# Mutating a nanobody against a Pseudovibrio PilZ domain protein

Target, a PilZ domain protein from Pseudovibrio: MIPRPKLLEIENRDFKRHACHWPVVLLTDNFNRSCVIEDISNGGCRLLINTGKLVSGDTVKIQVPTRKLSFSGKVVWLHCEEAGIKFTSKPAKL

Starting binder, a nanobody (VHH): QVQLQESGGGLVQPGGSLRLSCAASGTVSEFNAMGWYRQAPGKERELVASINSFIPPDYAESVEGRFTISRDNVKNTLYLQMNSLKPEDTAMYYCRDRDSGSWGQGTQVTVSS

Computed backbone of the complex, before any changes:
Amino acid sequence: MIPRPKLLEIENRDFKRHACHWPVVLLTDNFNRSCVIEDISNGGCRLLINTGKLVSGDTVKIQVPTRKLSFSGKVVWLHCEEAGIKFTSKPAKL
Amino acid sequence: QVQLQESGGGLVQPGGSLRLSCAASGTVSEFNAMGWYRQAPGKERELVASINSFIPPDYAESVEGRFTISRDNVKNTLYLQMNSLKPEDTAMYYCRDRDSGSWGQGTQVTVSS
Repeated sequence: MIPRPKLLEIENRDFKRHACHWPVVLLTDNFNRSCVIEDISNGGCRLLINTGKLVSGDTVKIQVPTRKLSFSGKVVWLHCEEAGIKFTSKPAKL
Repeated sequence: QVQLQESGGGLVQPGGSLRLSCAASGTVSEFNAMGWYRQAPGKERELVASINSFIPPDYAESVEGRFTISRDNVKNTLYLQMNSLKPEDTAMYYCRDRDSGSWGQGTQVTVSS
């Protein structure tokens, strides 16, 4: 999924994915949607989510109440009931 | 802007241990993703270990079980505990803040009889 120029390949070795099952809320300008993070890395996550009304490129926030964290990100792909999110900044406290 | 200064490198015999430190200052907090990298002469710089605030630390396969990354968020200091050192661990070791892209200047680790 991730573009791989040579310098980004070094960066992308940091992106080992960790399986998880975190209940979260995805927020857009237009709607909120409960979903689940199914895996997560330093640079992004994969959501199990109803993808209706989502479009690649959408700016989103992901709130993780159980960990008191919020992520900002961008939808980078959609497939069936999954969405890939690239984080656009470090996380913040909820 | 993040500034990084590594220390703790040196010459050690095979099987020995070293602890590297990286003092971070500037716009840095517990939420910064940080890492240790190394570069041996003639080789490309490679990731050794990484840490952030929300997932377990990650390690290169060649160092797993021997190296431990950690950090002190009060001191903004990143550590690499290196045990059971081997000659192939000889390299310049660099600290990096991944959010800013900043690198430290490096600290040399030499493992030799």

Residues are numbered sequentially along each chain, not by an antibody scheme. All structures and binding effects described here are computed, not measured.

The target site includes a nonpolar patch of Ile40, Leu69, Phe71, Phe87 and Pro91, with Asn42, Lys90 and Lys93 nearby. Its N-terminal stretch adds acidic Glu11 and Asp14, followed by Lys16 and His18. The starting nanobody covers the patch with Phe31 of CDR1 and Phe54 of CDR2, while Arg96 and Arg98 of CDR3 pair with the two acids.

## Step 1: p.Asn32Phe

This CDR1 mutation ranks worse than the starting design. Binder Asn32 hydrogen-bonds to target Lys90, which a phenyl ring cannot do. The variant has no reliable pose, so its new contacts are unknown.

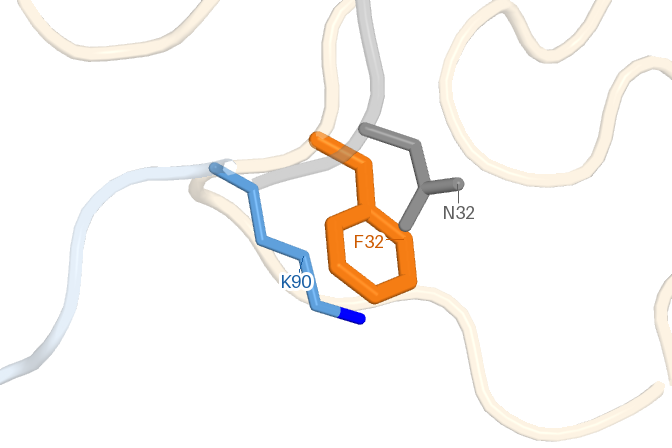
Close-up of p.Asn32Phe near target Lys90, with the old side chain gray, the new one orange and target residues blue. Throughout, dashed lines are the polar contacts of just the one model drawn; the text goes by what most predictions agree on, which may be fewer bonds.

## Step 2: p.Asn32Leu

The predicted effect of leucine is negative too, and the binder cannot be placed with confidence. Leucine is close to asparagine in size, which suggests that the trouble is the missing hydrogen bond to target Lys90 more than bulk.

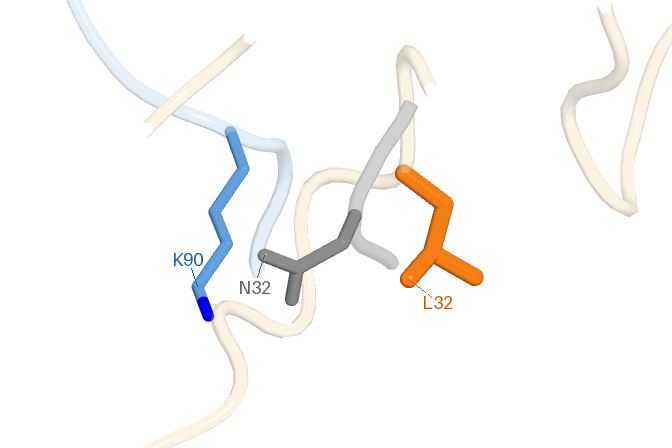
The p.Asn32Leu variant laid onto the earlier pose, with target Lys90.

## Step 3: p.Asp58Arg

Reversing this CDR2 charge is expected to reduce affinity. Binder Asp58 lies against target Lys16 and forms a salt bridge with it. Arginine would bring like charges together, a plausible reason why no dependable pose emerges.

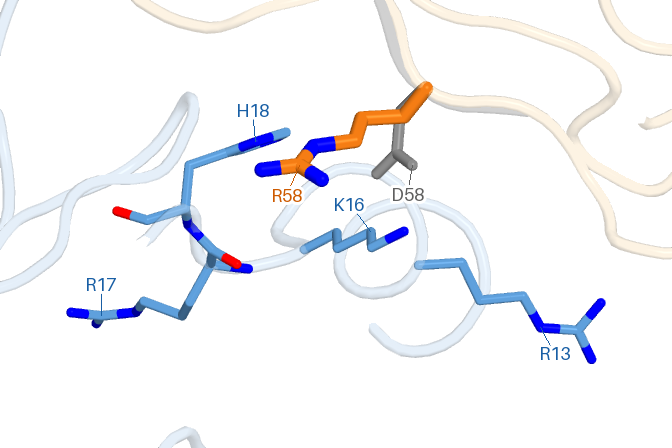
The p.Asp58Arg variant laid onto the earlier pose, with target Arg13, Lys16, Arg17 and His18.

## Step 4: p.Phe31Lys/p.Ser50Thr/p.Arg98Ser

Together these mutations rank worse and leave the binding mode uncertain. Binder Phe31 rests on target Leu69, Lys90, Pro91 and Lys93, so lysine would put a positive charge beside two others. Serine at 98 gives up the salt bridge to target Asp14, which binder Ser50 only grazes. The three effects cannot be separated.

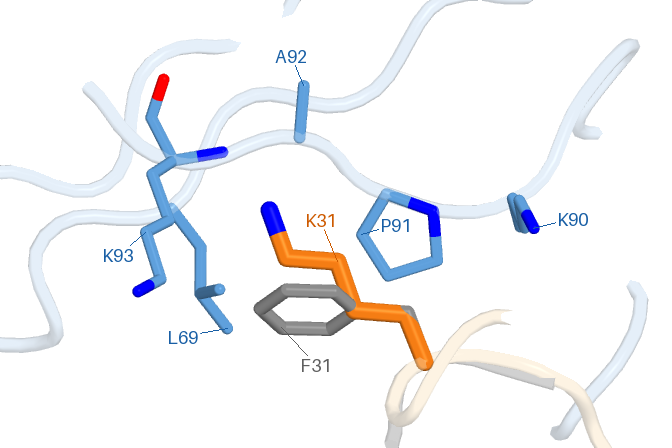
The p.Phe31Lys mutation laid onto the earlier pose, with target Leu69 and Lys90 through Lys93.

## Step 5: p.Phe31Tyr/p.Ser50Gly/p.Ser53Asn

Predicted affinity is essentially unchanged, and the starting design stays. Binder Tyr31 keeps the ring's contacts with target Leu69, Pro91 and Lys93, though not Lys90. In CDR2, Gly50 brushes target Phe15 instead of Asp14, and Asn53 loses serine's faint contact with target Pro91.

Elsewhere, binder Ser29 meets target Lys90, binder Ala33 and Asp58 meet target Phe15, and binder Phe54 leaves target Phe87. Gains and losses may cancel.

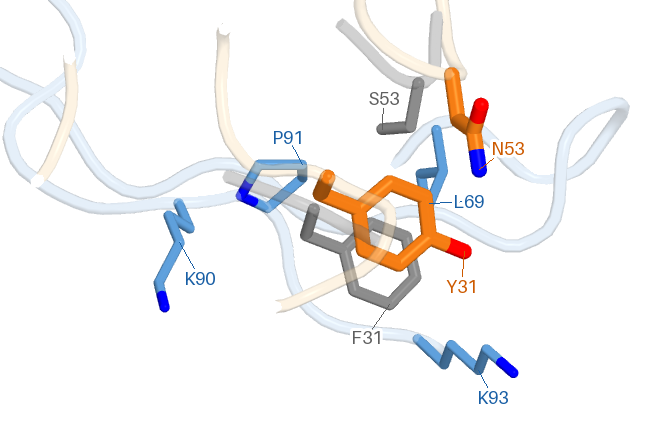
Close-up of p.Phe31Tyr/p.Ser53Asn with target Leu69, Lys90, Pro91 and Lys93.

## Step 6: p.Ser29Asp

This CDR1 mutation is expected to enhance affinity, and the variant becomes the best design so far. Serine hardly reaches target Lys90, whereas aspartate forms a salt bridge with it. That charge pair is the likely gain, and it apparently outweighs the loss of another between framework Glu44 and target Lys6.

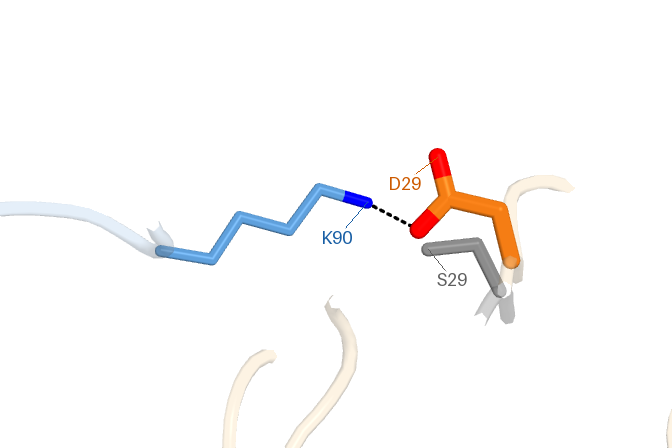
Close-up of p.Ser29Asp with target Lys90.

## Step 7: p.Thr27Arg/p.Asn32Ile/p.Phe54Val

With Asp29 carried forward, this trio ranks far worse and yields no trustworthy pose. Binder Thr27 has no lasting target contact, but isoleucine at 32 removes the hydrogen bond to target Lys90. Valine is also probably too small to replace binder Phe54 across target Ile40, Ser41, Asn42, Phe71, Phe87 and Pro91. No one mutation can be blamed.

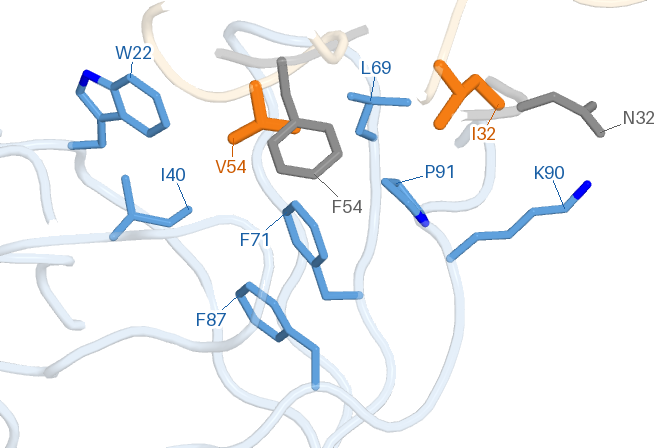
Close-up of p.Asn32Ile/p.Phe54Val with target Trp22, Ile40, Leu69, Phe71, Phe87, Lys90 and Pro91.

## Step 8: p.Phe31Ile

The predicted effect is strongly negative. In the best design so far, binder Phe31 lies against target Leu69, Pro91 and Lys93; with isoleucine, the complex cannot be modelled confidently. Both side chains are hydrophobic, so this surface seems to need the reach and flat face of a ring.

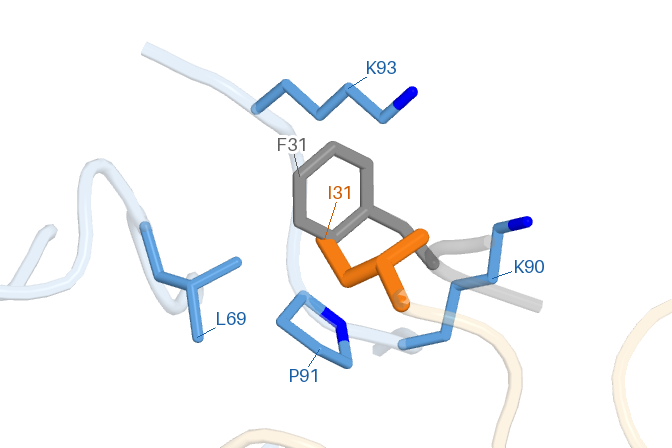
Close-up of p.Phe31Ile with target Leu69, Lys90, Pro91 and Lys93.

## Step 9: p.Tyr59Phe

Removing this CDR2 hydroxyl is expected to reduce affinity. Neither residue makes a stable target contact. Binder Glu44 gains a salt bridge to target Arg13 and binder Phe54 loses touch with target Asn42, but these shifts do not clearly explain the result.

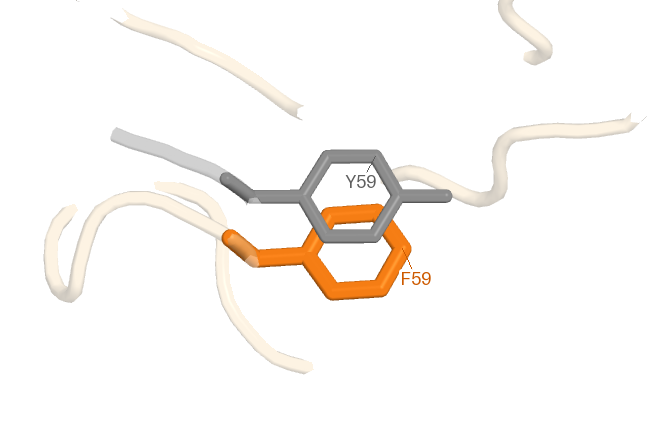
Close-up of p.Tyr59Phe, with no target residue near enough to draw.

## Step 10: p.Phe31Tyr/p.Asn32Asp/p.Ser53Asn

This combination ranks far worse, with no settled pose. It alters the binder's ring on target Leu69, Pro91 and Lys93, its hydrogen bond to target Lys90 and its slight touch on target Pro91. Tyr31 and Asn53 were tolerated in step 5, so suspicion falls on Asp32, perhaps because it adds a second negative charge near binder Asp29. The backgrounds differ, however, and Asp32 is not tested alone.

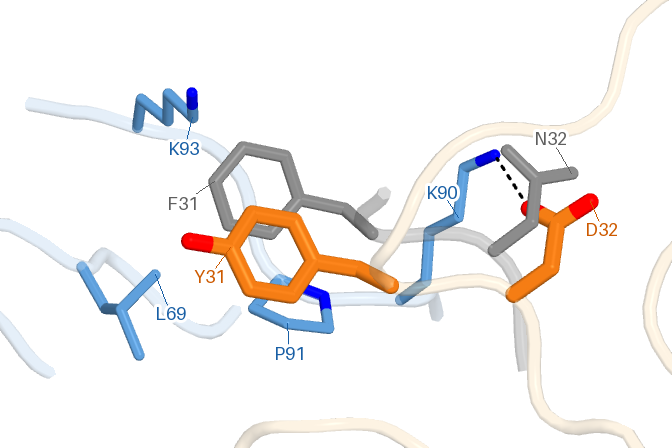
Close-up of p.Phe31Tyr/p.Asn32Asp with target Leu69, Lys90, Pro91 and Lys93.

## Step 11: p.Phe31Tyr

On its own, this mutation has a positive predicted effect, and Tyr31 joins Asp29 in the best design so far. The ring touches the same target residues, Leu69, Pro91 and Lys93, while binder Arg96 gains packing against target Glu11. A hydroxyl may suit the border between nonpolar and charged surface, but no new hydrogen bond appears, so the contacts explain little. A useful mutation can evidently be hidden by its companions or background.

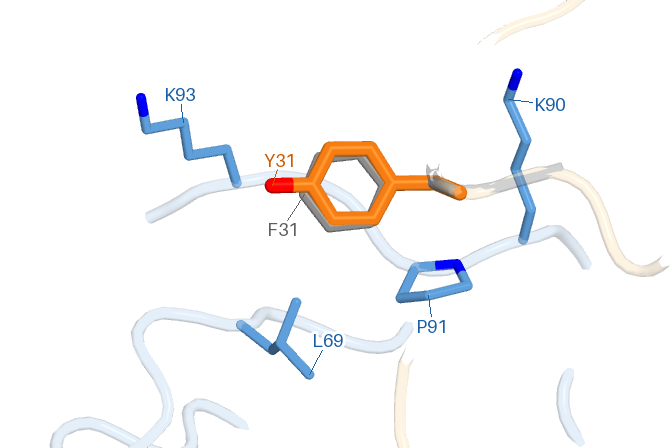
Close-up of p.Phe31Tyr with target Leu69, Lys90, Pro91 and Lys93.

## Step 12: p.Phe54Leu/p.Tyr59Asp/p.Arg96Met

These mutations are expected to reduce affinity sharply, and no credible pose is found. Leucine removes the binder's ring from the target patch around Phe71 and Phe87, and methionine cannot keep the salt bridge to target Glu11. Aspartate replaces binder Tyr59, already sensitive in step 9 despite lacking steady contacts. Any of them could contribute.

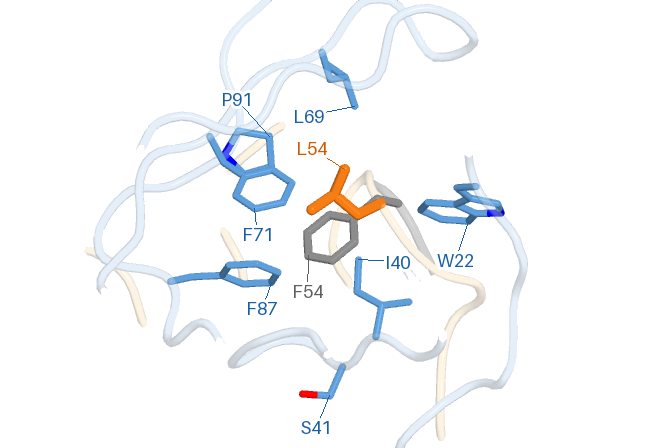
Close-up of p.Phe54Leu with target Trp22, Ile40, Ser41, Leu69, Phe71, Phe87 and Pro91.

## Step 13: p.Tyr31Asn/p.Ser50Arg/p.Arg96Asn

The variant ranks far worse, and its placement is unresolved. The binder gives up both its ring on target Leu69, Pro91 and Lys93 and its charge pair with target Glu11. It also gains a bulky arginine at 50, where serine has no consistent target contact. Individual costs remain unknown.

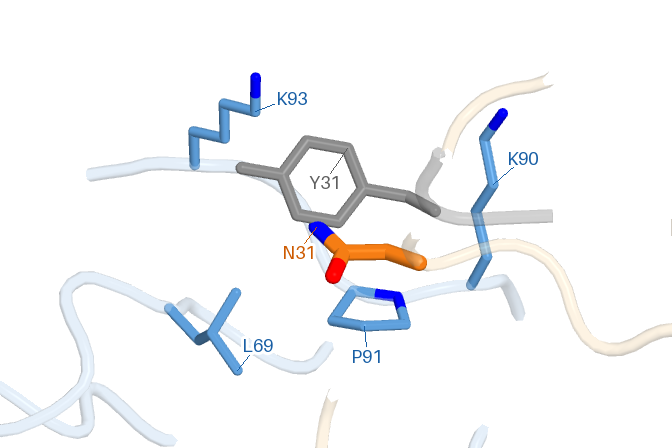
Close-up of p.Tyr31Asn with target Leu69, Lys90, Pro91 and Lys93.

## Step 14: p.Phe54Tyr

Here the predicted effect of adding a hydroxyl is negative. Binder Tyr54 keeps target Ile40, Phe71 and Pro91, reaches Trp22, and hydrogen-bonds to the backbone of Ser41 and Asn42 instead of packing against them. It loses target Phe87, and binder Arg96 loses its packing on target Glu11. The ring probably shifts to accommodate the hydroxyl, and the new hydrogen bonds do not seem to repay the lost fit.

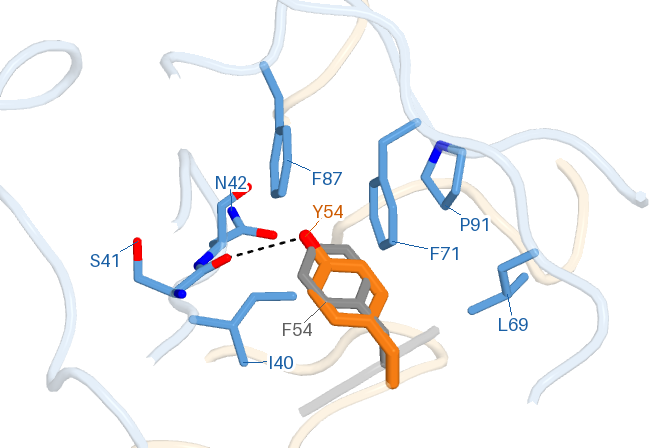
Close-up of p.Phe54Tyr with target Ile40, Ser41, Asn42, Leu69, Phe71, Phe87 and Pro91.

## Step 15: p.Tyr31Gln

Glutamine ranks far worse than tyrosine. It only skims target Leu69, Lys90, Pro91 and Lys93, where the ring sat firmly on all but Lys90. Binder Glu30 gains a salt bridge to target Lys93, while binder Arg96 again loses packing on target Glu11. Taken with isoleucine in step 8, this points to a need for an aromatic ring at 31.

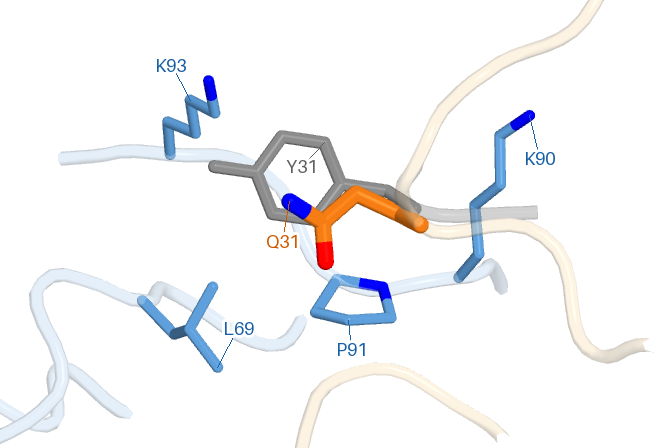
Close-up of p.Tyr31Gln with target Leu69, Lys90, Pro91 and Lys93.

## Step 16: p.Asn52Trp

This CDR2 mutation is expected to reduce affinity. Binder Asn52 hydrogen-bonds to target Asn42; tryptophan instead spreads over target Ile40, Ser41, Asn42, Phe71 and Pro91. Binder Phe54 loses target Ile40, Ser41 and Asn42 and picks up Leu69, while binder Ala33 meets target Asn42. The two aromatic side chains appear to compete for one patch, so the added bulk costs a hydrogen bond and displaces existing packing.

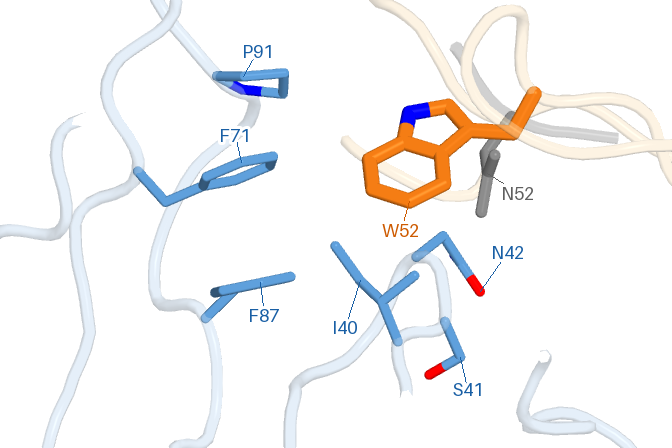
Close-up of p.Asn52Trp with target Ile40, Ser41, Asn42, Phe71, Phe87 and Pro91.

## Step 17: p.Thr27Gly/p.Ala33Ser/p.Ile55Thr

The trio ranks better, and all three mutations enter the best design so far. In CDR1, Ser33 hydrogen-bonds to target Asn42, which alanine only grazed, and Gly27 lightly touches target Lys90, where threonine had no steady contact. In CDR2, Thr55 keeps target His18 and trades target Ser41 for Ile40; binder Phe54 also leaves target Ser41. The new hydrogen bond is an appealing explanation, but no variant isolates it.

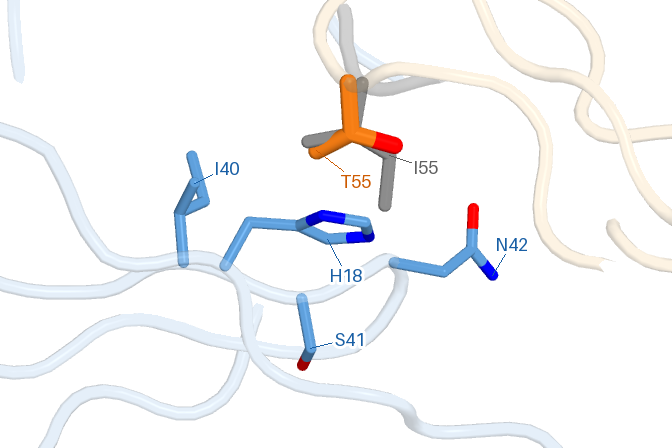
Close-up of p.Ile55Thr with target His18, Ile40, Ser41 and Asn42.

## Step 18: p.Asn32Leu

In this background, the predicted effect of leucine is strongly negative, and Asn32 stays. The hydrogen bond to target Lys90 gives way to a marginal touch. This supports the inference from step 2, and suggests that binder Asp29 does not make the hydrogen bond dispensable.

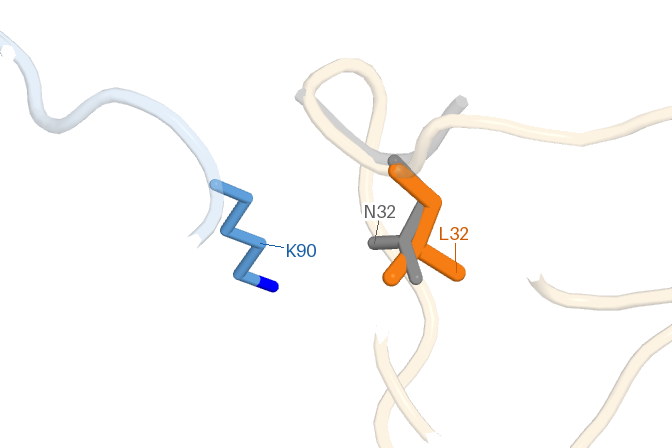
Close-up of p.Asn32Leu with target Lys90.

## The resulting design

The best design overall comes from step 17 and carries p.Thr27Gly/p.Ser29Asp/p.Phe31Tyr/p.Ala33Ser/p.Ile55Thr. It ranks far better than the start, although confidence in its predicted interface is only moderate.

Final sequence: QVQLQESGGGLVQPGGSLRLSCAASGGVDEYNSMGWYRQAPGKERELVASINSFTPPDYAESVEGRFTISRDNVKNTLYLQMNSLKPEDTAMYYCRDRDSGSWGQGTQVTVSS

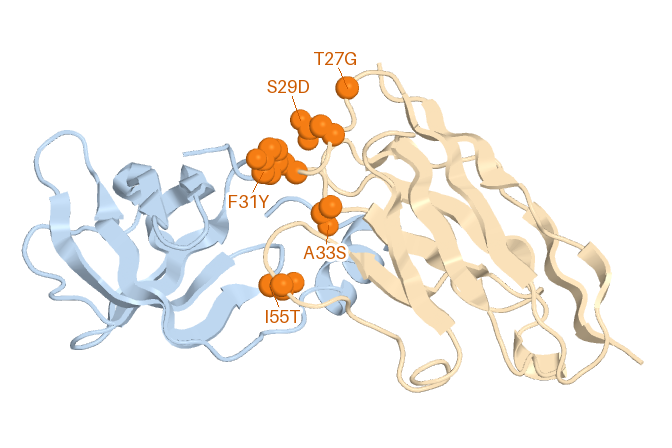
The whole final complex, with the target pale blue, the binder pale orange and side chains that differ from the start as orange spheres.

## What this target wants from a binder

The predictions favor two aromatic anchors on the binder. Position 31 does best with tyrosine, lying on target Leu69, Pro91 and Lys93. Position 54 does best with phenylalanine, against target Ile40, Asn42, Phe71, Phe87 and Pro91.

Around them, the models favor small polar partners: binder Asp29 and Asn32 for target Lys90, and binder Asn52 and Ser33 for target Asn42. Ser33 is supported only together with Gly27 and Thr55.

Along the target's N-terminal stretch, the favored design matches charges. Binder Arg96 and Arg98 pair with target Glu11 and Asp14, though neither is tested alone, and framework Tyr37 and Leu47 also meet Asp14. Binder Asp58 lies against target Lys16 and hydrogen-bonds to target His18, which binder Thr55 and Pro56 also touch.

The predictions argue against a nonaromatic residue at binder position 31, a nonpolar one at 32, tryptophan at 52, tyrosine at 54 and a positive charge at 58. They also favor keeping binder Tyr59, even without a steady contact to explain its value.